The binder covers a largely helical, mostly nonpolar surface on an Rrf2 family transcriptional regulator from Pseudomonadota, along with neighboring loops and several charged side chains. It is a 68-residue minibinder with two helices.

Target sequence: MAKDARLTRVTHVLVHMAGHGGLAASDRIAEMLGTNPVVVRRMMGLLRNAGLVRSTAGARGGWQLTRELRDITLLEVHRALQSSVFSIDAGTMAAPCKVERAANEAIAGALDTGRQAFENALANITLDDVRAATSL

Starting binder sequence: SEELIKLVKELFEESKKARAEAIDAMREFKRNPTAESLKAFEQAYRDAYDVYSELEYTIEKIEKEAAN

Predicted starting complex, target first:
């Protein structure tokens, strides 16, 4: 199965929600993402834990944005998804194995520096920037 | 194995390049936010994600083999 960069797909969902009063039902989101409502609830649960959405009460189950798009950065979405991508650190690379020792010298420090630069770039982009570019 | 260790080193270099390209694409998008620059950023992000995921998988495979 092709690996998926959840950030961009989730970003489009959140932008869509803003265009519909900030609301979306799990079934609607599942249609947008080409997946099932169970996967959607797990994904939206991550965003809820980060304070980006809240669940709405009731049997239908829905999700509401808690903030305006201009106040949400791509870094916040990236961190909410708890992706391990770009996050290997020195503790992950610690010996006892040959691979960890051989790779550790070059990898851990460079990954940390690169991660910080990557996160700084994400922090400068808001969901409103994404919405504005897609409306054109 | 030596082959997997060599692969990790190669994937690490590829991951560094892909990450740098994604950062450049993000900066260009912020500077000139168009549908085209957004699509370029999204593609570069996916490319970096794919290379990094292959690196992570390869490291995990080596660790599992060492544990056995």
């Amino acid at each position: 199965m092709a690996k998926d960069a959840r950030l961009t797909r989730v970003t489009h969902v959140l932008v869509h929600m803003a265009g519909h009063g900030g609301l979306a039902a799990s079934d609607r989101i599942a249609e947008m993402l080409g997946t099932n409502p169970v996967v959607v609830r797990r994904m939206m649960g991550l965003l809820r834990n980060a304070g980006l959405v809240r669940s709405t009460a009731g049997a239908r189950g829905g999700w509401q944005l808690t903030r305006e798009l201009r106040d949400i950065t791509l870094l916040e979405v990236h961190r909410a998804l708890q992706s391990s991508v770009f996050s290997i650190d020195a503790g992950t690379m610690a010996a006892p194995c040959k691979v960890e020792r051989a790779a550790n010298e070059a990898i851990a420090g460079a990954l940390d520096t690169g991660r910080q630069a990557f996160e700084n770039a994400l922090a400068n982009i808001t969901l409103d920037d994404v919405r504005a570019a897609t409306s054109l | 194995s030596e082959e997997l260790i060599k692969l990790v080193k190669e994937l690490f270099e590829e991951s560094k390049k892909a990450r740098a390209e994604a950062i450049d694409a993000m900066r260009e998008f912020k500077r000139n936010p168009t549908a085209e620059s957004l699509k370029a950023f999204e593609q570069a992000y996916r490319d970096a994600y794919d290379v990094y995921s292959e690196l992570e998988y390869t490291i995990e495979k080596i660790e599992k083999e060492a544990a056995n």

All structures and binding effects here are model predictions, and experiments might show something different. Each variant is made from, and compared with, the best design so far, called the template.

## Variant 1: R19H/K30N

Q: On binder helix 1, R19 lies against target L111, G114 and F118, while K30 hydrogen-bonds to the target's N124 backbone and forms a salt bridge with D129. Would R19H/K30N be expected to raise or lower binding?

A: Lower it greatly, most likely, so the template stays. The variant cannot be placed reliably on the target, leaving its contacts unknown. Both replacements give up reach and positive charge, but their effects cannot be separated.

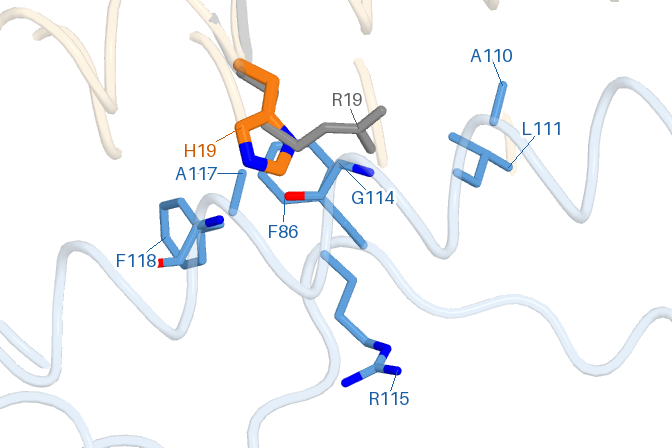
R19H near target L111, G114 and F118, with the old side chain gray, the new one orange and target residues blue. The close-ups each come from a single predicted structure, whose polar contacts are dashed; the text follows the consensus of the predictions, so the two can differ.

## Variant 2: M26A/I62N

Q: Binder M26 contacts target F118, A121, L122 and I125, while I62, on binder helix 2, has no consistent partner. True or false: M26A/I62N would impair recognition.

A: False; predicted recognition improves, and this becomes the template. A26 only grazes target A121 and I125, and N62 grazes target E100. Elsewhere, binder K30, F41 and L55 gain contacts with target I125, L122 and I88, respectively. Removing methionine's bulk may let the helices settle better, though this pair alone cannot assign credit.

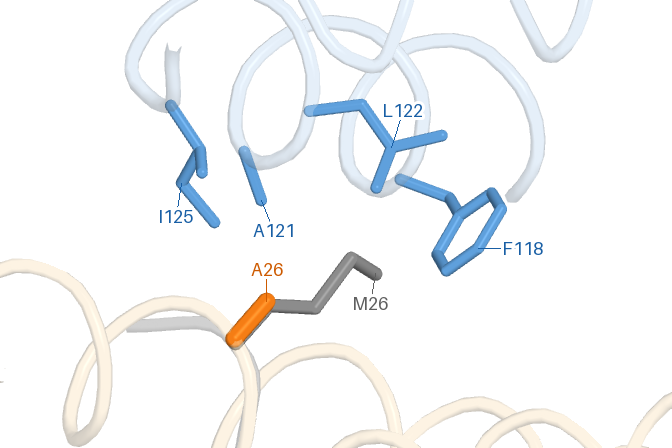
M26A beside target F118, A121, L122 and I125.

## Variant 3: F12L

Q: F12, on binder helix 1, rests on target I107, A110 and L111. What does F12L do to target engagement?

A: Engagement is predicted to strengthen, and F12L joins the template. Leucine retains target I107 and L111 but not A110, and binder E63 loses target M93. A smaller hydrophobic group may fit this patch more easily, although the contacts show no obvious gain.

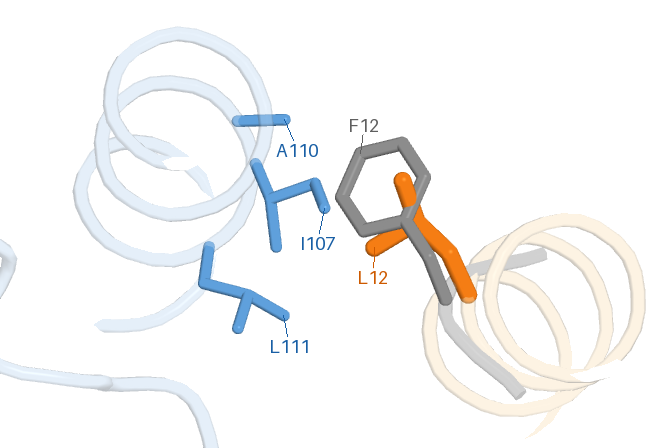
F12L beside target I107, A110 and L111.

## Variant 4: F29L

Q: Late in binder helix 1, F29 touches target I125, D129, V130 and A133. Should F29L raise or lower binding?

A: Lower it, according to the prediction, so F29 stays. Leucine reaches only target I125. Binder P33 and E63 find new contacts, but R19 loses its hydrogen bond to the target's L111 backbone. The broad ring probably spans a patch that leucine cannot cover.

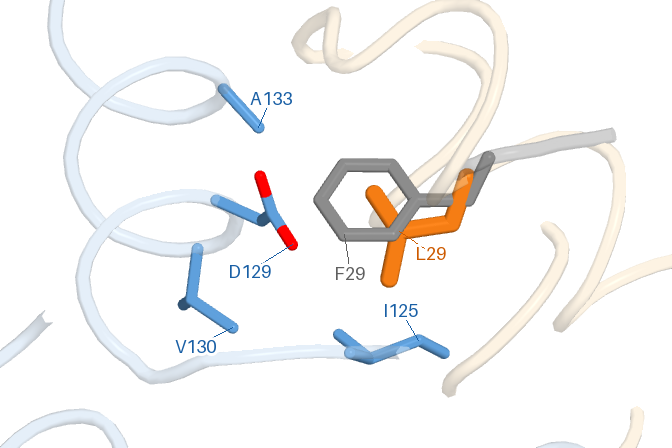
F29L with target I125, D129, V130 and A133.

## Variant 5: Y45L

Q: Y45, on binder helix 2, contacts target A5, L7 and F118 and both touches and hydrogen-bonds to H78. True or false: Y45L would impair recognition.

A: False; modelled recognition holds about steady, and the template is unchanged. Leucine keeps only target F118, while binder F41 gains target I125 and binder E63 regains target M93. These may compensate, or the hydrogen bond may add little over bonding to water.

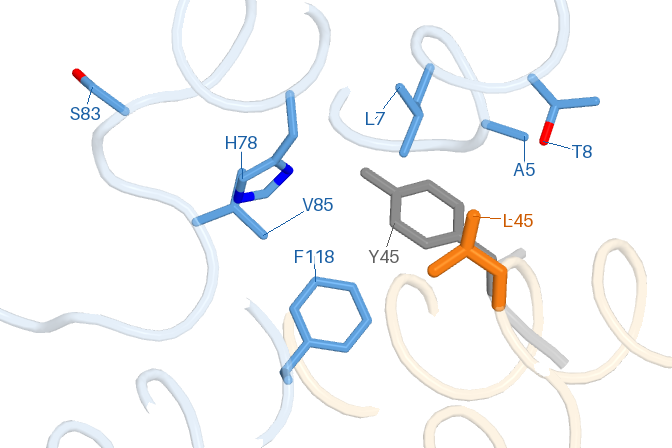
Y45L among target A5, L7, H78 and F118.

## Variant 6: A66R

Q: Near the binder's C-terminus, A66 brushes target P96 and E100. What is the consequence of A66R for engagement?

A: Little change is predicted, and A66 remains. Arginine lies against both residues and forms a salt bridge with target E100. At an interface edge, the cost of shedding water and ordering a flexible side chain may cancel that attraction.

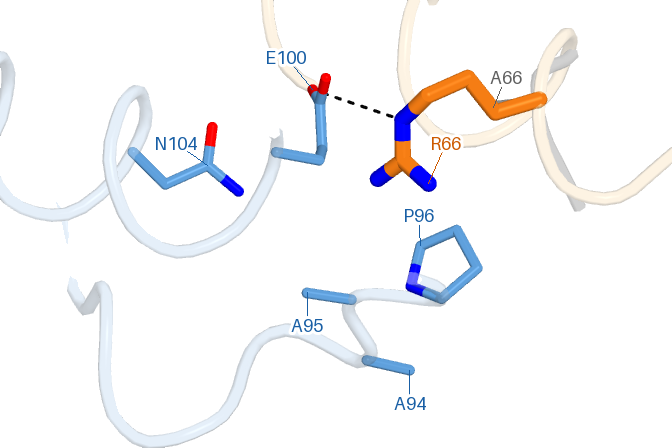
A66R near target P96 and E100.

## Variant 7: I23A/E54L

Q: I23, on binder helix 1, sits against target A117 and F118; E54, on binder helix 2, makes no lasting contact. Would I23A/E54L raise or lower binding?

A: Predicted binding falls, and neither mutation is kept. A23 only skims target A117, F118 and A121, and L54 still has no partner. Binder Y52 gains contacts, but binder R19 and A48 each lose some. Reduced hydrophobic packing at position 23 is a plausible cause, though E54L may contribute.

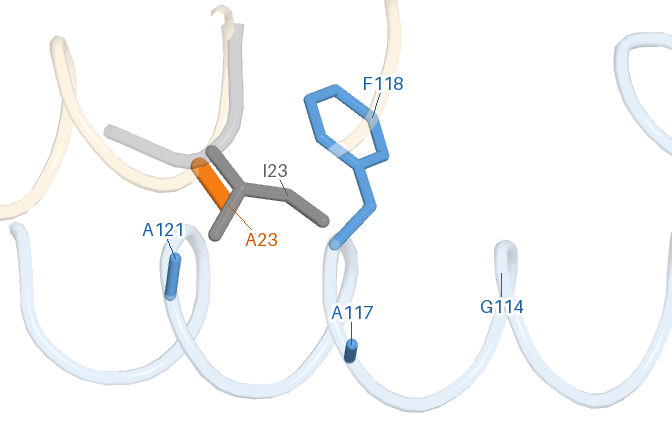
I23A beside target A117, F118 and A121.

## Variant 8: L55I

Q: L55, on binder helix 2, meets target I88 and L111. True or false: L55I would impair recognition.

A: True; computed recognition worsens, so L55 stays. Isoleucine keeps target L111 but loses I88, and binder L12 and R19 both lose target L111. The two side chains are the same size, so branching closer to the backbone probably disturbs the fit.

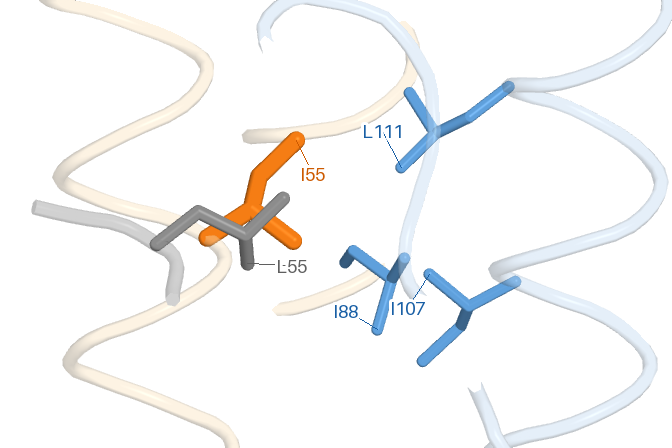
L55I with target I88, I107 and L111.

## Variant 9: K30L/E63Y

Q: Binder K30 bonds with target N124 and D129. E63, on binder helix 2, touches target A94, hydrogen-bonds to N104 and sits near the like-charged E100. How does K30L/E63Y affect engagement?

A: Much weaker engagement is predicted, and the template stands. No dependable bound arrangement emerges. Leucine cannot make lysine's polar bonds, and this second large loss involving binder K30 suggests that they matter. Both variants carry another mutation, however, so the cause remains uncertain.

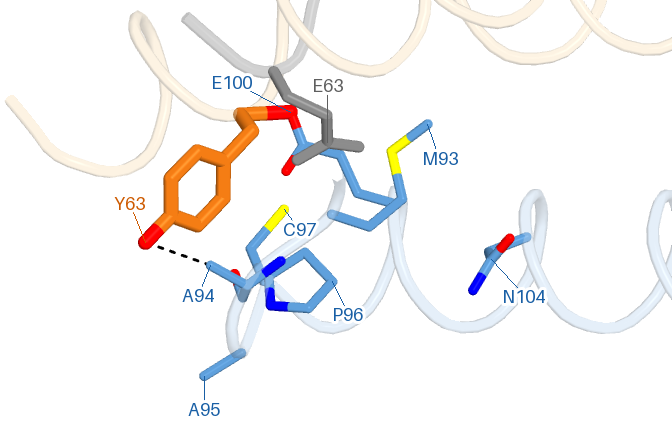
E63Y near target A94, E100 and N104.

## Variant 10: A35P

Q: At the start of binder helix 2, A35 lightly touches target A133. Is A35P expected to raise or lower binding?

A: Neither; predicted binding is about the same, and A35 remains. Proline rests against target L136. A helix's first turn often tolerates proline because the backbone NH is not needed for helical hydrogen bonding there, which may explain the result.

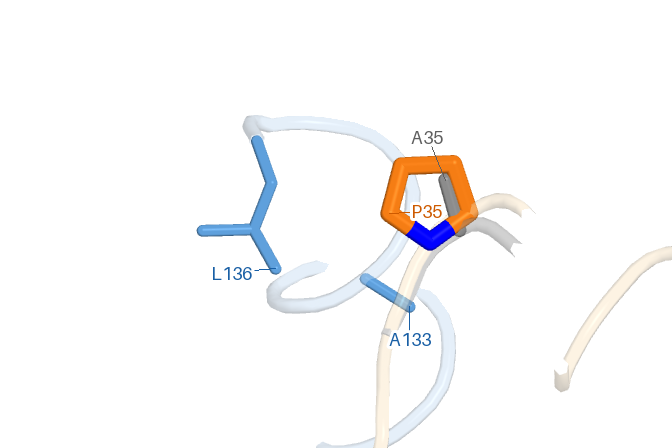
A35P beside target A133 and L136.

## Variant 11: L38Y

Q: L38, early in binder helix 2, contacts target V130 and A133. True or false: L38Y would impair recognition.

A: False; recognition is predicted to stay level, and the template keeps L38. Tyrosine touches target H12, V130 and T134 and hydrogen-bonds to H12. Meanwhile, binder Y45 loses its hydrogen bond to target H78, so gain and loss may balance.

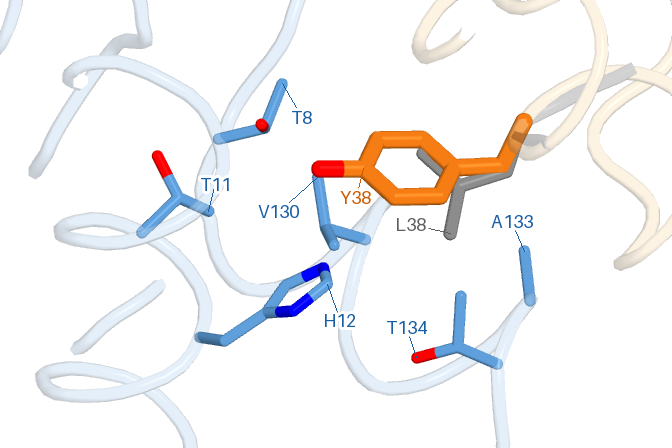
L38Y among target H12, V130, A133 and T134.

## Variant 12: I59F

Q: I59, on binder helix 2, leans on target M93. What does I59F mean for engagement?

A: Essentially no change is computed, so I59 stays. The ring contacts target I88 and N104 instead, while binder R19 loses target L111 and binder Y45 loses its bond to target H78. The larger side chain seems to redistribute contacts without net benefit.

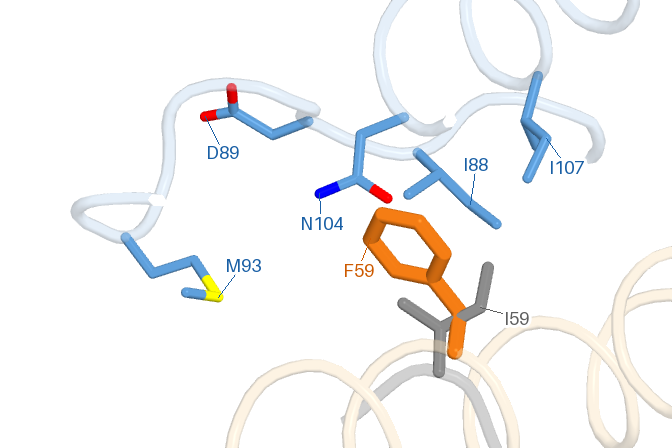
I59F with target I88, M93 and N104.

## Variant 13: A26S

Q: A26, on binder helix 1, makes only glancing contact with target A121 and I125. Would A26S raise or lower binding?

A: Lower it sharply, by prediction, and A26 is retained. Serine grazes the same residues, but the binder shifts, its A48 leaving target F86 and its Y52 meeting target L111. A hydroxyl may be costly in these nonpolar surroundings, where it would lose water without gaining a partner.

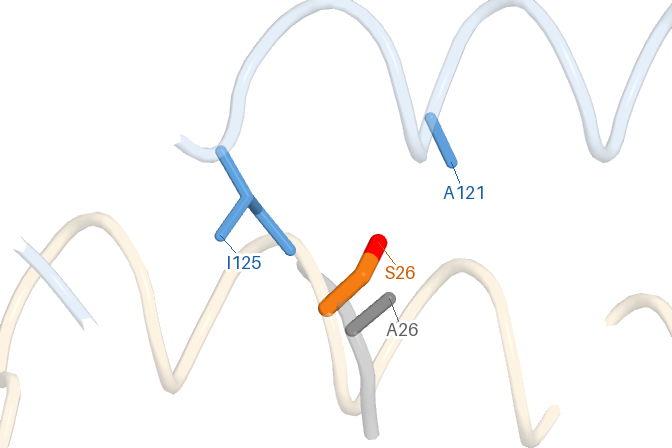
A26S beside target A121 and I125.

## Variant 14: A22F

Q: A22, on binder helix 1, touches target F118. True or false: A22F would impair recognition.

A: False; modelled recognition improves, and A22F enters the template. The ring covers target F118 and A121, and the binder repositions. Its L4 and V8 reach target E100 and I107, its L12 trades target I107 and L111 for A106, and its R19 loses the bond to target L111. Added nonpolar burial and the new seating probably outweigh those losses.

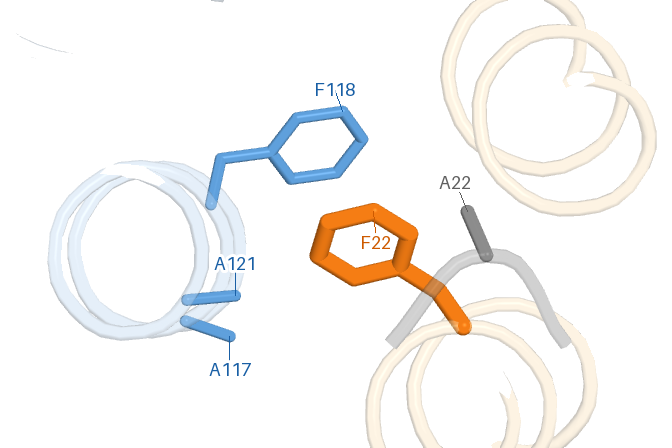
A22F with target A117, F118 and A121.

## Variant 15: I59L

Q: In this template, binder I59 contacts target I88, N104 and I107. What is the consequence of I59L for engagement?

A: Predicted engagement is about unchanged, and I59 remains. Leucine keeps target N104 and I107 and exchanges I88 for M93. Together with I59F, this suggests a position that accepts several hydrophobic shapes.

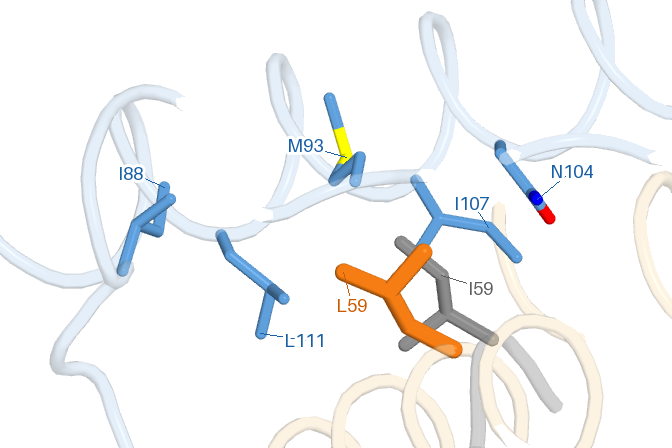
I59L among target I88, M93, N104 and I107.

## Variant 16: A26M

Q: Binder A26, now one turn from F22, still just brushes target A121 and I125. Should A26M raise or lower binding?

A: Lower it, the prediction says, so A26 stays. Methionine presses more fully on both residues, and binder Y52 gains target F118, but binder I23 and K30 lose packing against target A117 and D129, respectively. Bulk here may prop the helix away from the target. This single mutation supports a role for M26A in variant 2.

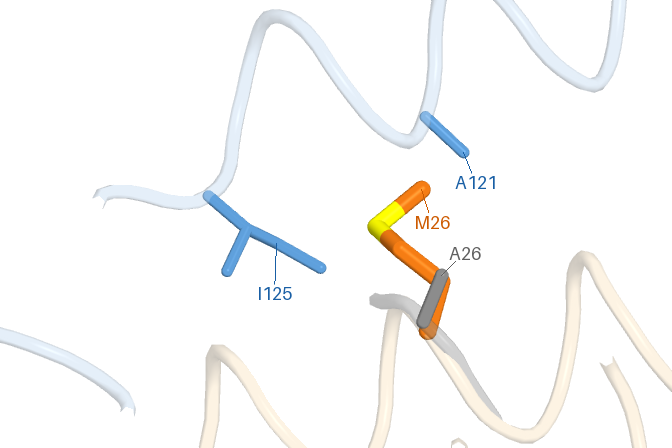
A26M beside target A121 and I125.

## The resulting design

The best design is variant 14, which carries F12L/A22F/M26A/I62N. It is predicted to bind far better than the start, with a confidently modelled interface.

Final binder sequence: SEELIKLVKELLEESKKARAEFIDAAREFKRNPTAESLKAFEQAYRDAYDVYSELEYTIEKNEKEAAN

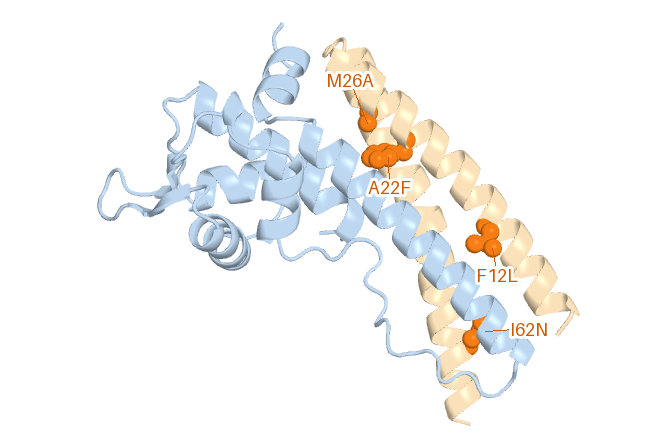
The whole final complex, with the target pale blue, the binder pale orange and side chains that differ from the start as orange spheres.

On binder helix 1, the predictions favor large aromatic groups on either side of a small nonpolar one. F22 covers target F118 and A121, F29 spans target I125 to A133, and alanine suits position 26 between them. Leucine is preferred to phenylalanine at binder position 12. Hydrophobic I23 and the long, positive R19 and K30 also seem worth keeping, with K30 paired to target D129, though the evidence for these comes only from double mutations.

On binder helix 2, the predictions favor leucine at 55, which ends up against target I107 and L111. Binder positions 35, 38, 45, 59 and 66 tolerate the replacements tried, and new polar bonds at 38 and 66 bring no clear gain. The changes to avoid, by these predictions, are a hydroxyl or a bulky group at 26, a smaller side chain at 29, and branching near the backbone at 55.